# Reading a binding site on a DUF4468 domain, mutation by mutation

An aspartate sits among greasy neighbours on one strand of this target, so a binder here must satisfy charge and backbone polarity while also covering oil. The target is a DUF4468 domain-containing protein from Bacteroidota.

Target sequence: MRIKLTILAVMLFTTVMAQKQINLTPEIKATLPKGLNAFDDKENKESINKMLSHGILPEAYRLSVIDFAYKKDNIIVRFFVGKSEWPADYMEEKTPKYNKLDTRHIKNNSYLILDYRTKTKAYYKIEVNDVKRKNVVTIEIEYNVFVNEEKKKAQNLMNELLESLKFK

The binder is an 81-residue minibinder whose third and fourth helices supply most of the contacts.

Starting design: GLDSSDLTASPEEIRAWIERNAEAIRKASPEEVLEALRRLNRALKGNAEARFQLAAQLYRAHTGYGGSPEFERRFLEALLE

A model of the two together, with the target as the first chain:
């Protein structure tokens, strides 16, 4: 009896601790880092109301608040499914200053990573393309620009998320 | 036309319906798509993650990233209902 209860408790514990997988597209899967929780109904509605009050966002941001939005503490992770409107020339023209444009290699994939900030927020935006370039996913990680600990947490979330990506 | 009467069920069933009917959704009228969204909202009441993810999937099946600003506004307003 005790061994069976111990085995059951371990199985239940590991099930609760298992990281959630999500299908970003039919071809691209991600595993959510631990502690990322989906926006609830109130948070999503607030995001939609903000979009509506500020007019139509650029194409790359359309419906960004209703695709996939997650948070861990004050860090927000968003996934945008669709063709990216983030070429380098668009960024230079529409948001004339960004801090850094970088390319990283993780496993057999290369990722274009944009690091930029506003007065109060900082962002990592990563363009993720499928093998056939039929679907594009942009990952946005938003953190507080004034808190070094949040930058480190955002980098860790970014690295863990990119390492989890699986392509068909 | 688009028949959204099957939108009474689980997130997995709704996802399958969208995938199975992608061509019909693409060709559907705005009004047919908004009705499907409203059924999706009712079916997934209490499941915000699935509701918003599947709503986005429905929007993309219809518009293919070419939706008008007016239709996007109508869709977002219906999603708030």
């Amino acid at each position: 009896m005790r061994i069976k209860l111990t085995i059951l408790a371990v199985m239940l514990f590991t099930t609760v601790m298992a990281q959630k997988q999500i299908n970003l597209t039919p071809e691209i899967k991600a595993t959510l880092p631990k502690g990322l929780n989906a926006f609830d109904d109130k948070e999503n509605k607030e995001s939609i109301n903000k979009m509506l009050s500020h007019g139509i966002l650029p194409e790359a941001y359309r419906l960004s608040v209703i695709d996939f939005a997650y948070k861990k503490d004050n860090i927000i992770v968003r996934f945008f499914v669709g063709k990216s409107e983030w070429p380098a020339d668009y960024m230079e023209e529409k948001t004339p200053k960004y801090n850094k444009l970088d390319t990283r290699h993780i496993k057999n994939n290369s990722y274009l990573i944009l690091d930029y900030r506003t007065k109060t927020k900082a962002y990592y935006k990563i363009e993720v393309n499928d093998v056939k370039r039929k679907n594009v996913v942009t990952i946005e990680i938003e953190y507080n620009v004034f808190v070094n600990e949040e930058k480190k947490k955002a980098q860790n979330l970014m690295n863990e998320l990119l390492e989890s990506l699986k392509f068909k | 036309g688009l028949d959204s009467s099957d939108l009474t069920a689980s997130p997995e069933e709704i996802r399958a319906w969208i995938e199975r009917n992608a061509e019909a959704i693409r060709k559907a009228s705005p009004e047919e798509v908004l009705e499907a969204l409203r059924r999706l909202n009712r079916a997934l009441k209490g499941n915000a993650e699935a509701r918003f993810q599947l709503a986005a999937q429905l929007y993309r099946a219809h518009t293919g990233y070419g939706g008008s600003p007016e239709f996007e506004r109508r869709f977002l307003e219906a999603l708030l209902e």

That aspartate is target Asp67, flanked by Ile66 and Phe68. Nearby, a target helix offers Asp41, Asn44, Ile48 and Leu52. In the starting model, binder Arg51 pairs with Asp41, Glu49 pairs with Lys20, and Phe52 and Leu76 cover Ile48. Every structure and every binding outcome below is computed by a prediction model; none was measured at the bench. Each candidate is compared with the working design, the best one so far.

## Tyr59Glu

Problem: Binder Tyr59, on helix 3, packs against target Leu63. What happens if this aromatic ring becomes an acid?

Solution: Computed binding stays about level, so the working design is unchanged. Glu59 still rests on Leu63, while binder Glu72 loses its own packing there and its hydrogen bond to the Leu63 backbone. The likely lesson is that this position has only a light hold on the target and tolerates a change of polarity.

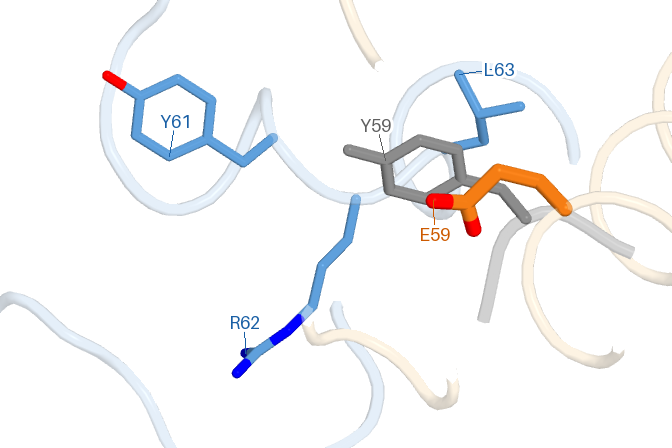
Tyr59Glu near target Tyr61, Arg62 and Leu63, with the old side chain gray, the new one orange and the target's residues blue. Throughout, dashed lines are the polar contacts of just the one model drawn; the text goes by what most predictions agree on, which may be fewer bonds.

## Glu77Ile

Problem: Glu77, on helix 4, makes only slight contact with target Leu52. Would a greasy side chain matter here?

Solution: The calculation neither favors nor disfavors this mutation appreciably, and the working design stays. Ile77 does pack on Leu52, but the modelled pose shifts: Phe52 loses Ile66, Ala56 loses Asp67 and Tyr59 loses Leu63. The new contact is probably offset by those losses.

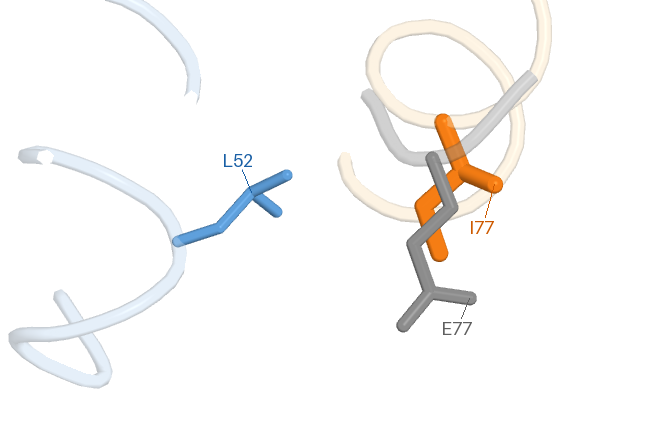
Glu77Ile beside target Leu52.

## Leu76Asp

Problem: Leu76, on helix 4, packs against target Ile48, Leu52 and Leu63. Can an acid take its place?

Solution: This candidate is a poorer predicted binder and is set aside. The model gives no trustworthy placement for it, so its new contacts cannot be read. A charged carboxylate is presumably a bad match for a pocket lined with aliphatic side chains.

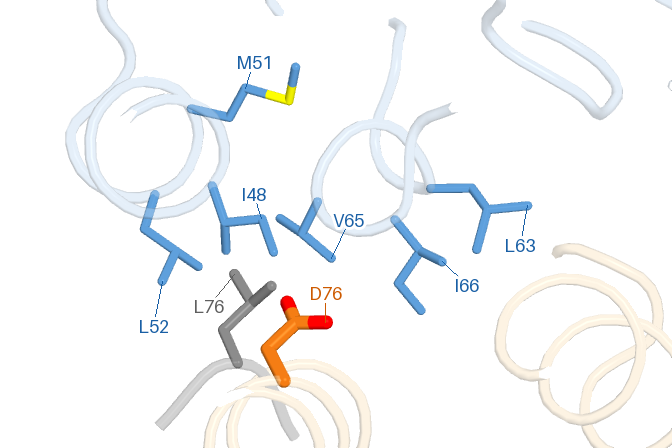
Leu76Asp among target Ile48, Met51, Leu52, Leu63, Val65 and Ile66.

## Arg51Met

Problem: Arg51, on helix 3, forms a salt bridge with target Asp41 but also lies near the like-charged Lys45. What does an uncharged side chain do here?

Solution: Computed binding goes down, and Arg51 remains in the working design. The mutant's pose is too uncertain to interpret. Methionine cannot pair with Asp41, and losing that attraction probably outweighs any relief from Lys45.

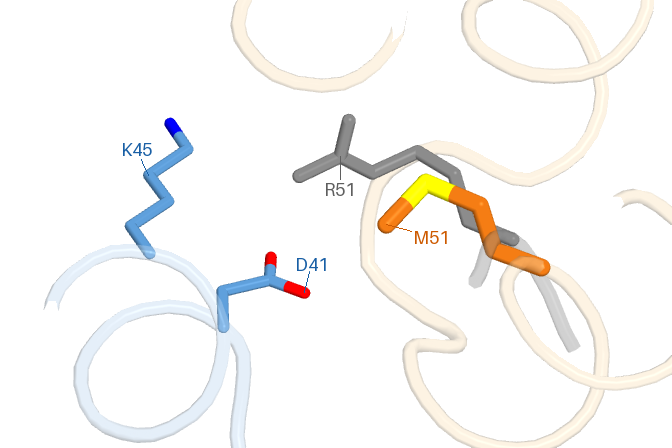
Arg51Met near target Asp41 and Lys45.

## Ala48Arg

Problem: Ala48, on helix 3, packs on target Asp40 and Asp41. With two acids so close, how does a long basic side chain fare?

Solution: It is strongly disfavored by the calculation, so Ala48 stays. No reliable pose emerges. Opposite charge alone would suggest a gain, so size is the more likely trouble: arginine is far bulkier than alanine.

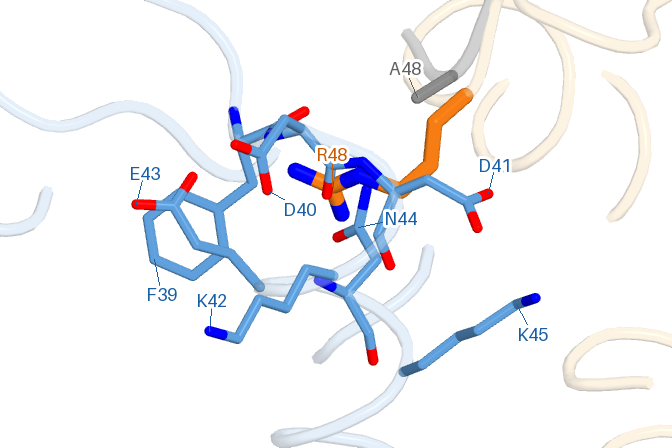
Ala48Arg laid onto the earlier design's pose, near target Phe39, Asp40, Asp41, Lys42, Glu43, Asn44 and Lys45.

## Ala48Ser

Problem: The same position can also take a small polar residue. What does one added hydroxyl change beside Asp40 and Asp41?

Solution: Computed binding goes up, and Ser48 joins the working design. Serine keeps the packing on Asp41 and adds hydrogen bonds to the Asp41 backbone and to Asn44. Contact with Asp40 disappears, as do Phe52's with Ile66 and Leu76's with Leu63. The plausible gain is polarity at almost no cost in size.

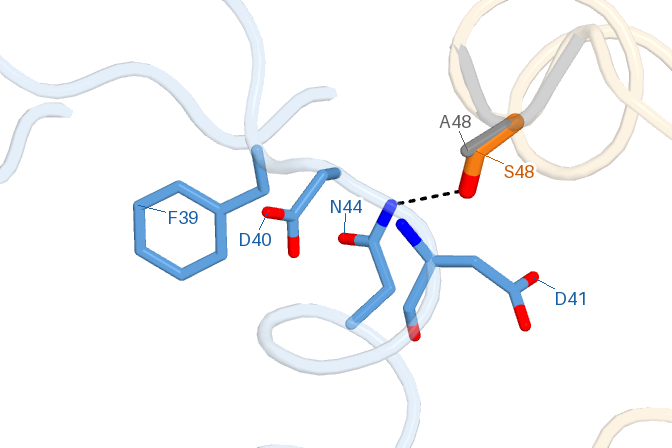
Ala48Ser near target Phe39, Asp40, Asp41 and Asn44.

## Leu76Tyr

Problem: Leu76 now packs on target Ile48, Leu52 and Val65. Does a larger, aromatic side chain suit the same pocket?

Solution: The two are about equal in predicted binding, so Leu76 is kept. Tyr76 holds Ile48 and Leu52, trades Val65 for Met51 and Ile66, and coincides with the loss of Arg60's salt bridge to Asp67. Its ring probably offers enough greasy surface to stand in for leucine, as aspartate could not.

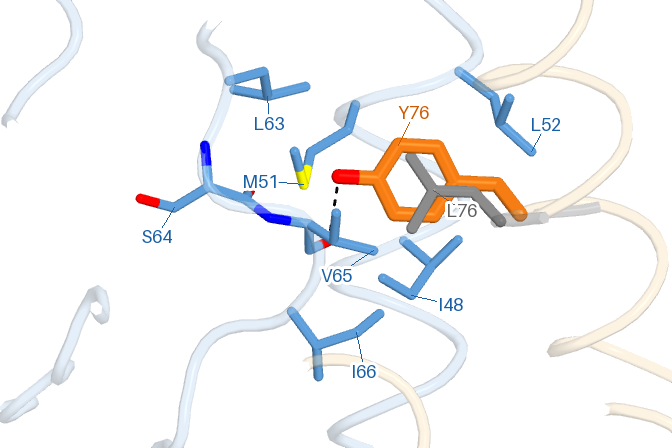
Leu76Tyr among target Ile48, Met51, Leu52, Leu63, Ser64, Val65 and Ile66.

## Phe52Arg

Problem: Phe52, on helix 3, packs against target Asn44 and Ile48. What if a long, charged side chain replaces the ring?

Solution: This is a far poorer predicted binder, and Phe52 stays for now. The model does not settle on a dependable pose. A bulky positive charge in place of a ring packed on Ile48 is a likely mismatch, though the contacts cannot confirm it.

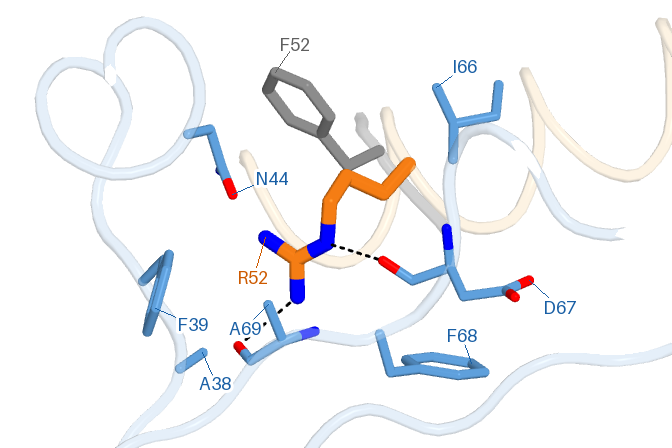
Phe52Arg near target Ala38, Phe39, Asn44, Ile66, Asp67, Phe68 and Ala69.

## Phe52His and Leu79Asp

Problem: Here Phe52 becomes histidine while Leu79, which packs on target Ile48 from helix 4, becomes aspartate. How does Ile48 fare with both neighbours changed?

Solution: Computed binding drops sharply, and neither mutation is kept. Neither new side chain has a placement worth reading. Both original residues give Ile48 greasy cover, so losing it is a fair guess at the cause, but the pair cannot be split into separate effects.

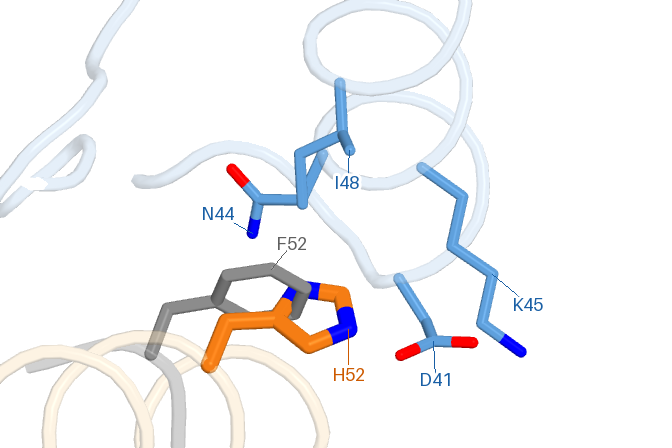
Phe52His laid onto the earlier design's pose, near target Asp41, Asn44, Lys45 and Ile48.

## Phe52Gln

Problem: Glutamine is polar like arginine, but shorter and uncharged. How does it behave at position 52?

Solution: The calculation favors it, and Gln52 enters the working design. It keeps Asn44, gives up Ile48, packs on Phe68 and hydrogen-bonds to the backbone of Asp67. Nearby, Arg60 swaps its salt bridge from Asp67 to Glu27. The backbone hydrogen bond probably repays the lost greasy contact.

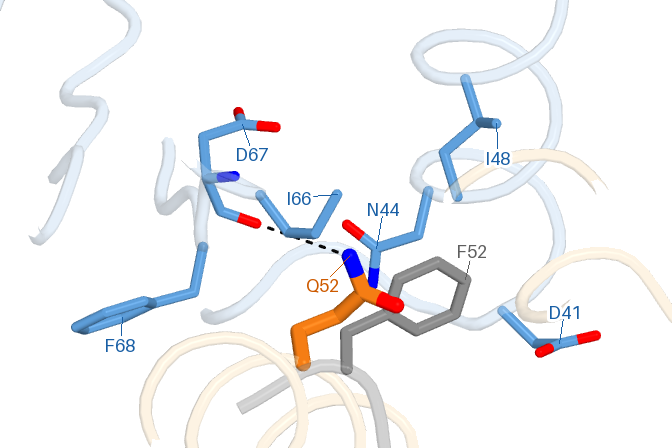
Phe52Gln near target Asp41, Asn44, Ile48, Ile66, Asp67 and Phe68.

## Glu49Ile and Gln52Ile

Problem: Glu49, on helix 3, has a salt bridge with target Lys20 and a hydrogen bond to Tyr70; Gln52 bonds to the Asp67 backbone. What if both become isoleucine?

Solution: The double mutant is a far poorer predicted binder, leaving the working design as it was. Its pose is not dependable. Isoleucine's side chain can make neither salt bridges nor hydrogen bonds, which may explain the fall, but the two changes share the blame.

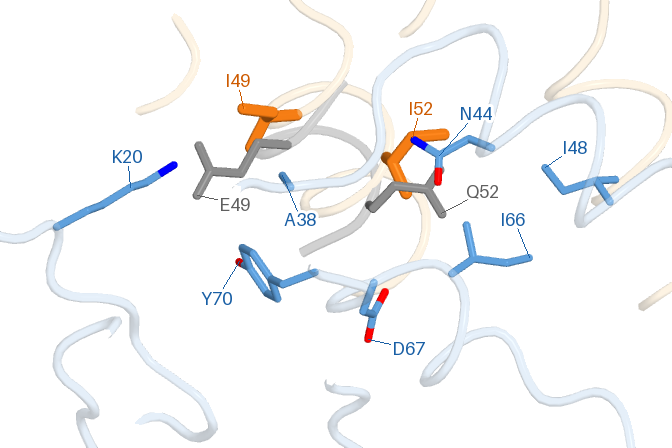
Gln52Ile and Glu49Ile near target Lys20, Ala38, Asn44, Ile48, Ile66, Asp67 and Tyr70.

## Arg51Leu

Problem: Position 51 comes up again, this time with leucine replacing the arginine that pairs with Asp41. Can a branched greasy residue hold the spot?

Solution: Predicted binding weakens, so Arg51 is retained. Leu51 finds no lasting contact on the target, and Gln52 loses its hydrogen bond to the Asp67 backbone. As with methionine, the missing positive charge is the simplest explanation.

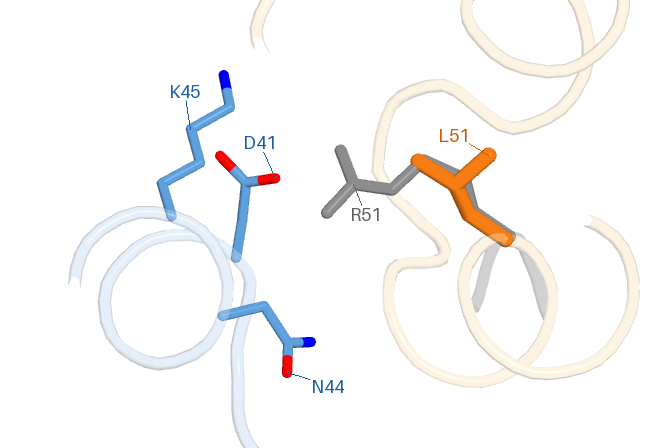
Arg51Leu near target Asp41, Asn44 and Lys45.

## Ser48His and Ala56Trp

Problem: Two small helix 3 residues grow together. Ser48 touches Asp41 and Asn44, and Ala56 packs on Ile66, Phe68 and Val81. Is there room for rings?

Solution: The calculation disfavors the pair heavily, and both small residues stay. No pose can be trusted. Crowding is the natural suspicion, since both replacements are much larger, but it cannot be pinned on either one.

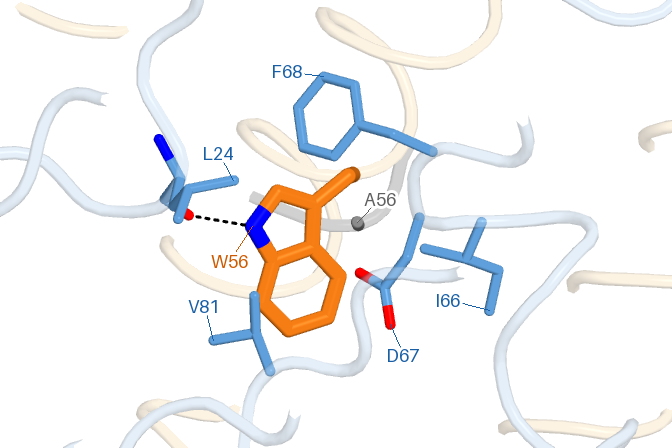
Ala56Trp near target Leu24, Ile66, Asp67, Phe68 and Val81.

## Glu49Gln and Arg73Ile

Problem: Glu49 loses its charge but stays polar, while Arg73 on helix 4, which only grazes target Leu52 and Ile56, turns greasy. What does the pair do?

Solution: Computed binding goes down by a wide margin, so both originals remain. The model offers no clear pose. Neutral glutamine cannot keep the salt bridge with Lys20, a probable part of the loss, though Arg73Ile may contribute too.

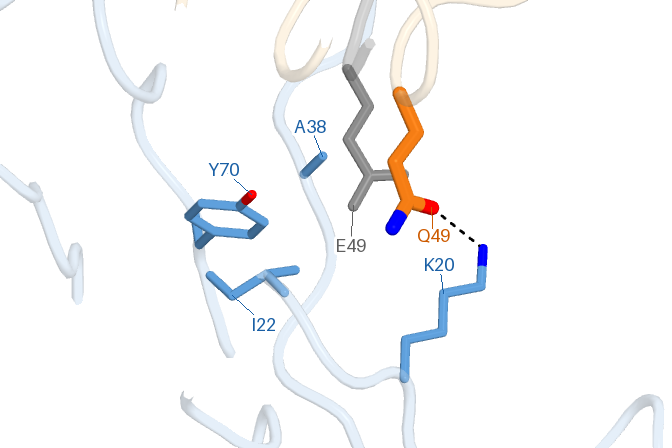
Glu49Gln near target Lys20, Ile22, Ala38 and Tyr70.

## Gln57Phe and Tyr59Phe

Problem: On helix 3, Gln57 hardly reaches target Asn23 and Tyr59 hardly reaches Ser64. What happens when both become phenylalanine?

Solution: The double mutant is a better predicted binder and becomes the working design. Phe57 packs on Asn23, Leu24, Thr25, Pro26 and Val81, while Phe59 packs on Ile66. Gln53 moves its hydrogen bond from Tyr70 to the Asn23 backbone. Added greasy surface is the likely benefit; the shares of the two mutations remain unknown.

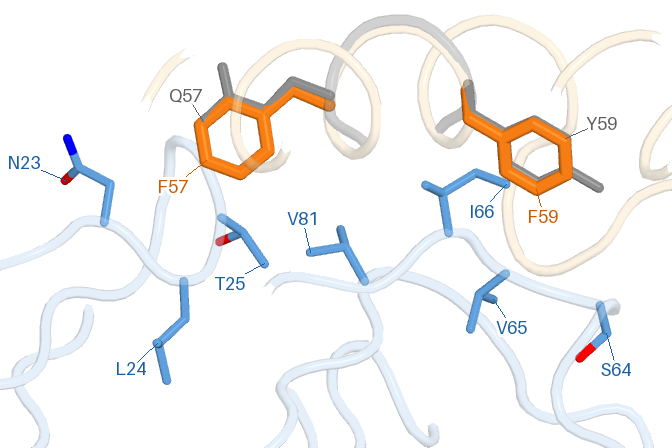
Gln57Phe and Tyr59Phe near target Asn23, Leu24, Thr25, Ser64, Val65, Ile66 and Val81.

## Gln53Phe

Problem: Gln53, on helix 3, hydrogen-bonds to the Asn23 backbone and packs on Phe68. Would another aromatic ring suit this neighbouring position?

Solution: Predicted binding falls steeply, and Gln53 stays. Phe53 still packs on Phe68 but loses the hydrogen bond, and Phe57 loses Asn23. New contacts from Arg15 to Asn23 and Arg73 to Leu52 do not compensate. The phenylalanine side chain cannot hydrogen-bond to the backbone, a probable cost.

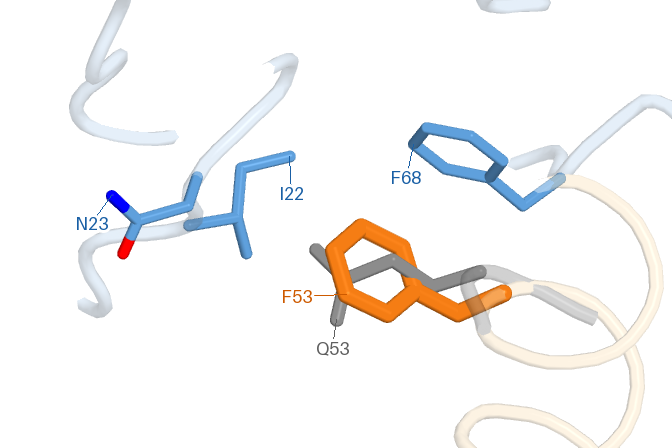
Gln53Phe near target Ile22, Asn23 and Phe68.

## Phe57Arg

Problem: Phe57 covers five target residues, from Asn23 to Pro26 plus Val81. What if it becomes arginine?

Solution: This is a much poorer predicted binder, so Phe57 stays. Arg57 keeps no steady target contact and the pose shifts. Gln53 loses its Asn23 hydrogen bond and Gln52 its packing on Asn44; a regained Arg60 to Asp67 salt bridge does not make up for this. Charge probably suits this largely greasy patch badly.

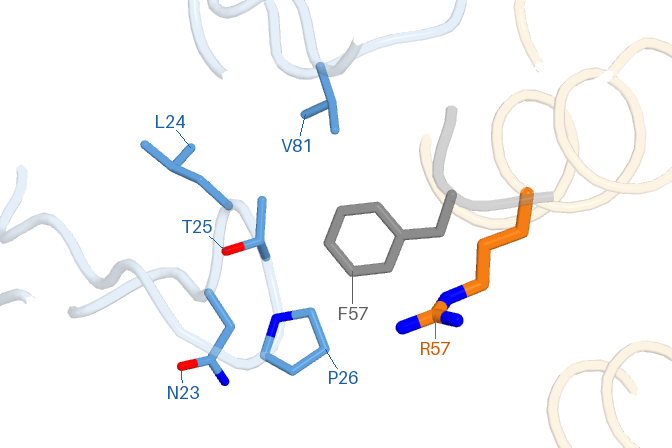
Phe57Arg near target Asn23, Leu24, Thr25, Pro26 and Val81.

## The overall best design

The best design carries Ser48, Gln52, Phe57 and Phe59, and its predicted binding is far better than the start's.

Final design: GLDSSDLTASPEEIRAWIERNAEAIRKASPEEVLEALRRLNRALKGNSEARQQLAAFLFRAHTGYGGSPEFERRFLEALLE

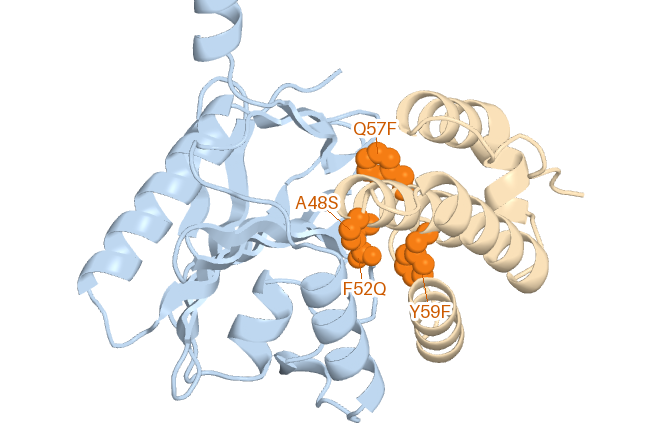
The whole final complex, with the target pale blue, the binder pale orange and the side chains that differ from the start shown as orange spheres.

## What this target wants from a binder

The predictions favor a helix 3 that mixes precise polar groups with greasy ones. Position 48 wants something small and polar: serine gains where arginine fails. Position 51 wants a positive charge for Asp41, since methionine and leucine both lose. Position 52 favors glutamine, which reaches the Asp67 backbone, over phenylalanine or arginine. Position 53 should keep its glutamine rather than take a phenylalanine.

Position 57 favors an aromatic ring over arginine against Leu24, Pro26 and Val81, though phenylalanine's gain over glutamine was seen only together with Tyr59Phe. Position 59 itself looks forgiving. On helix 4, position 76 needs greasy surface for Ile48 and Leu52, from leucine or tyrosine but not aspartate.

Some advice is less certain, because the mutations came in pairs. Keeping Glu49 opposite Lys20, Ala56 small and Leu79 greasy is prudent, not proven. Above all, avoid charge in the greasy pockets, bulk at position 48, and greasy side chains where a salt bridge or backbone hydrogen bond is already in place.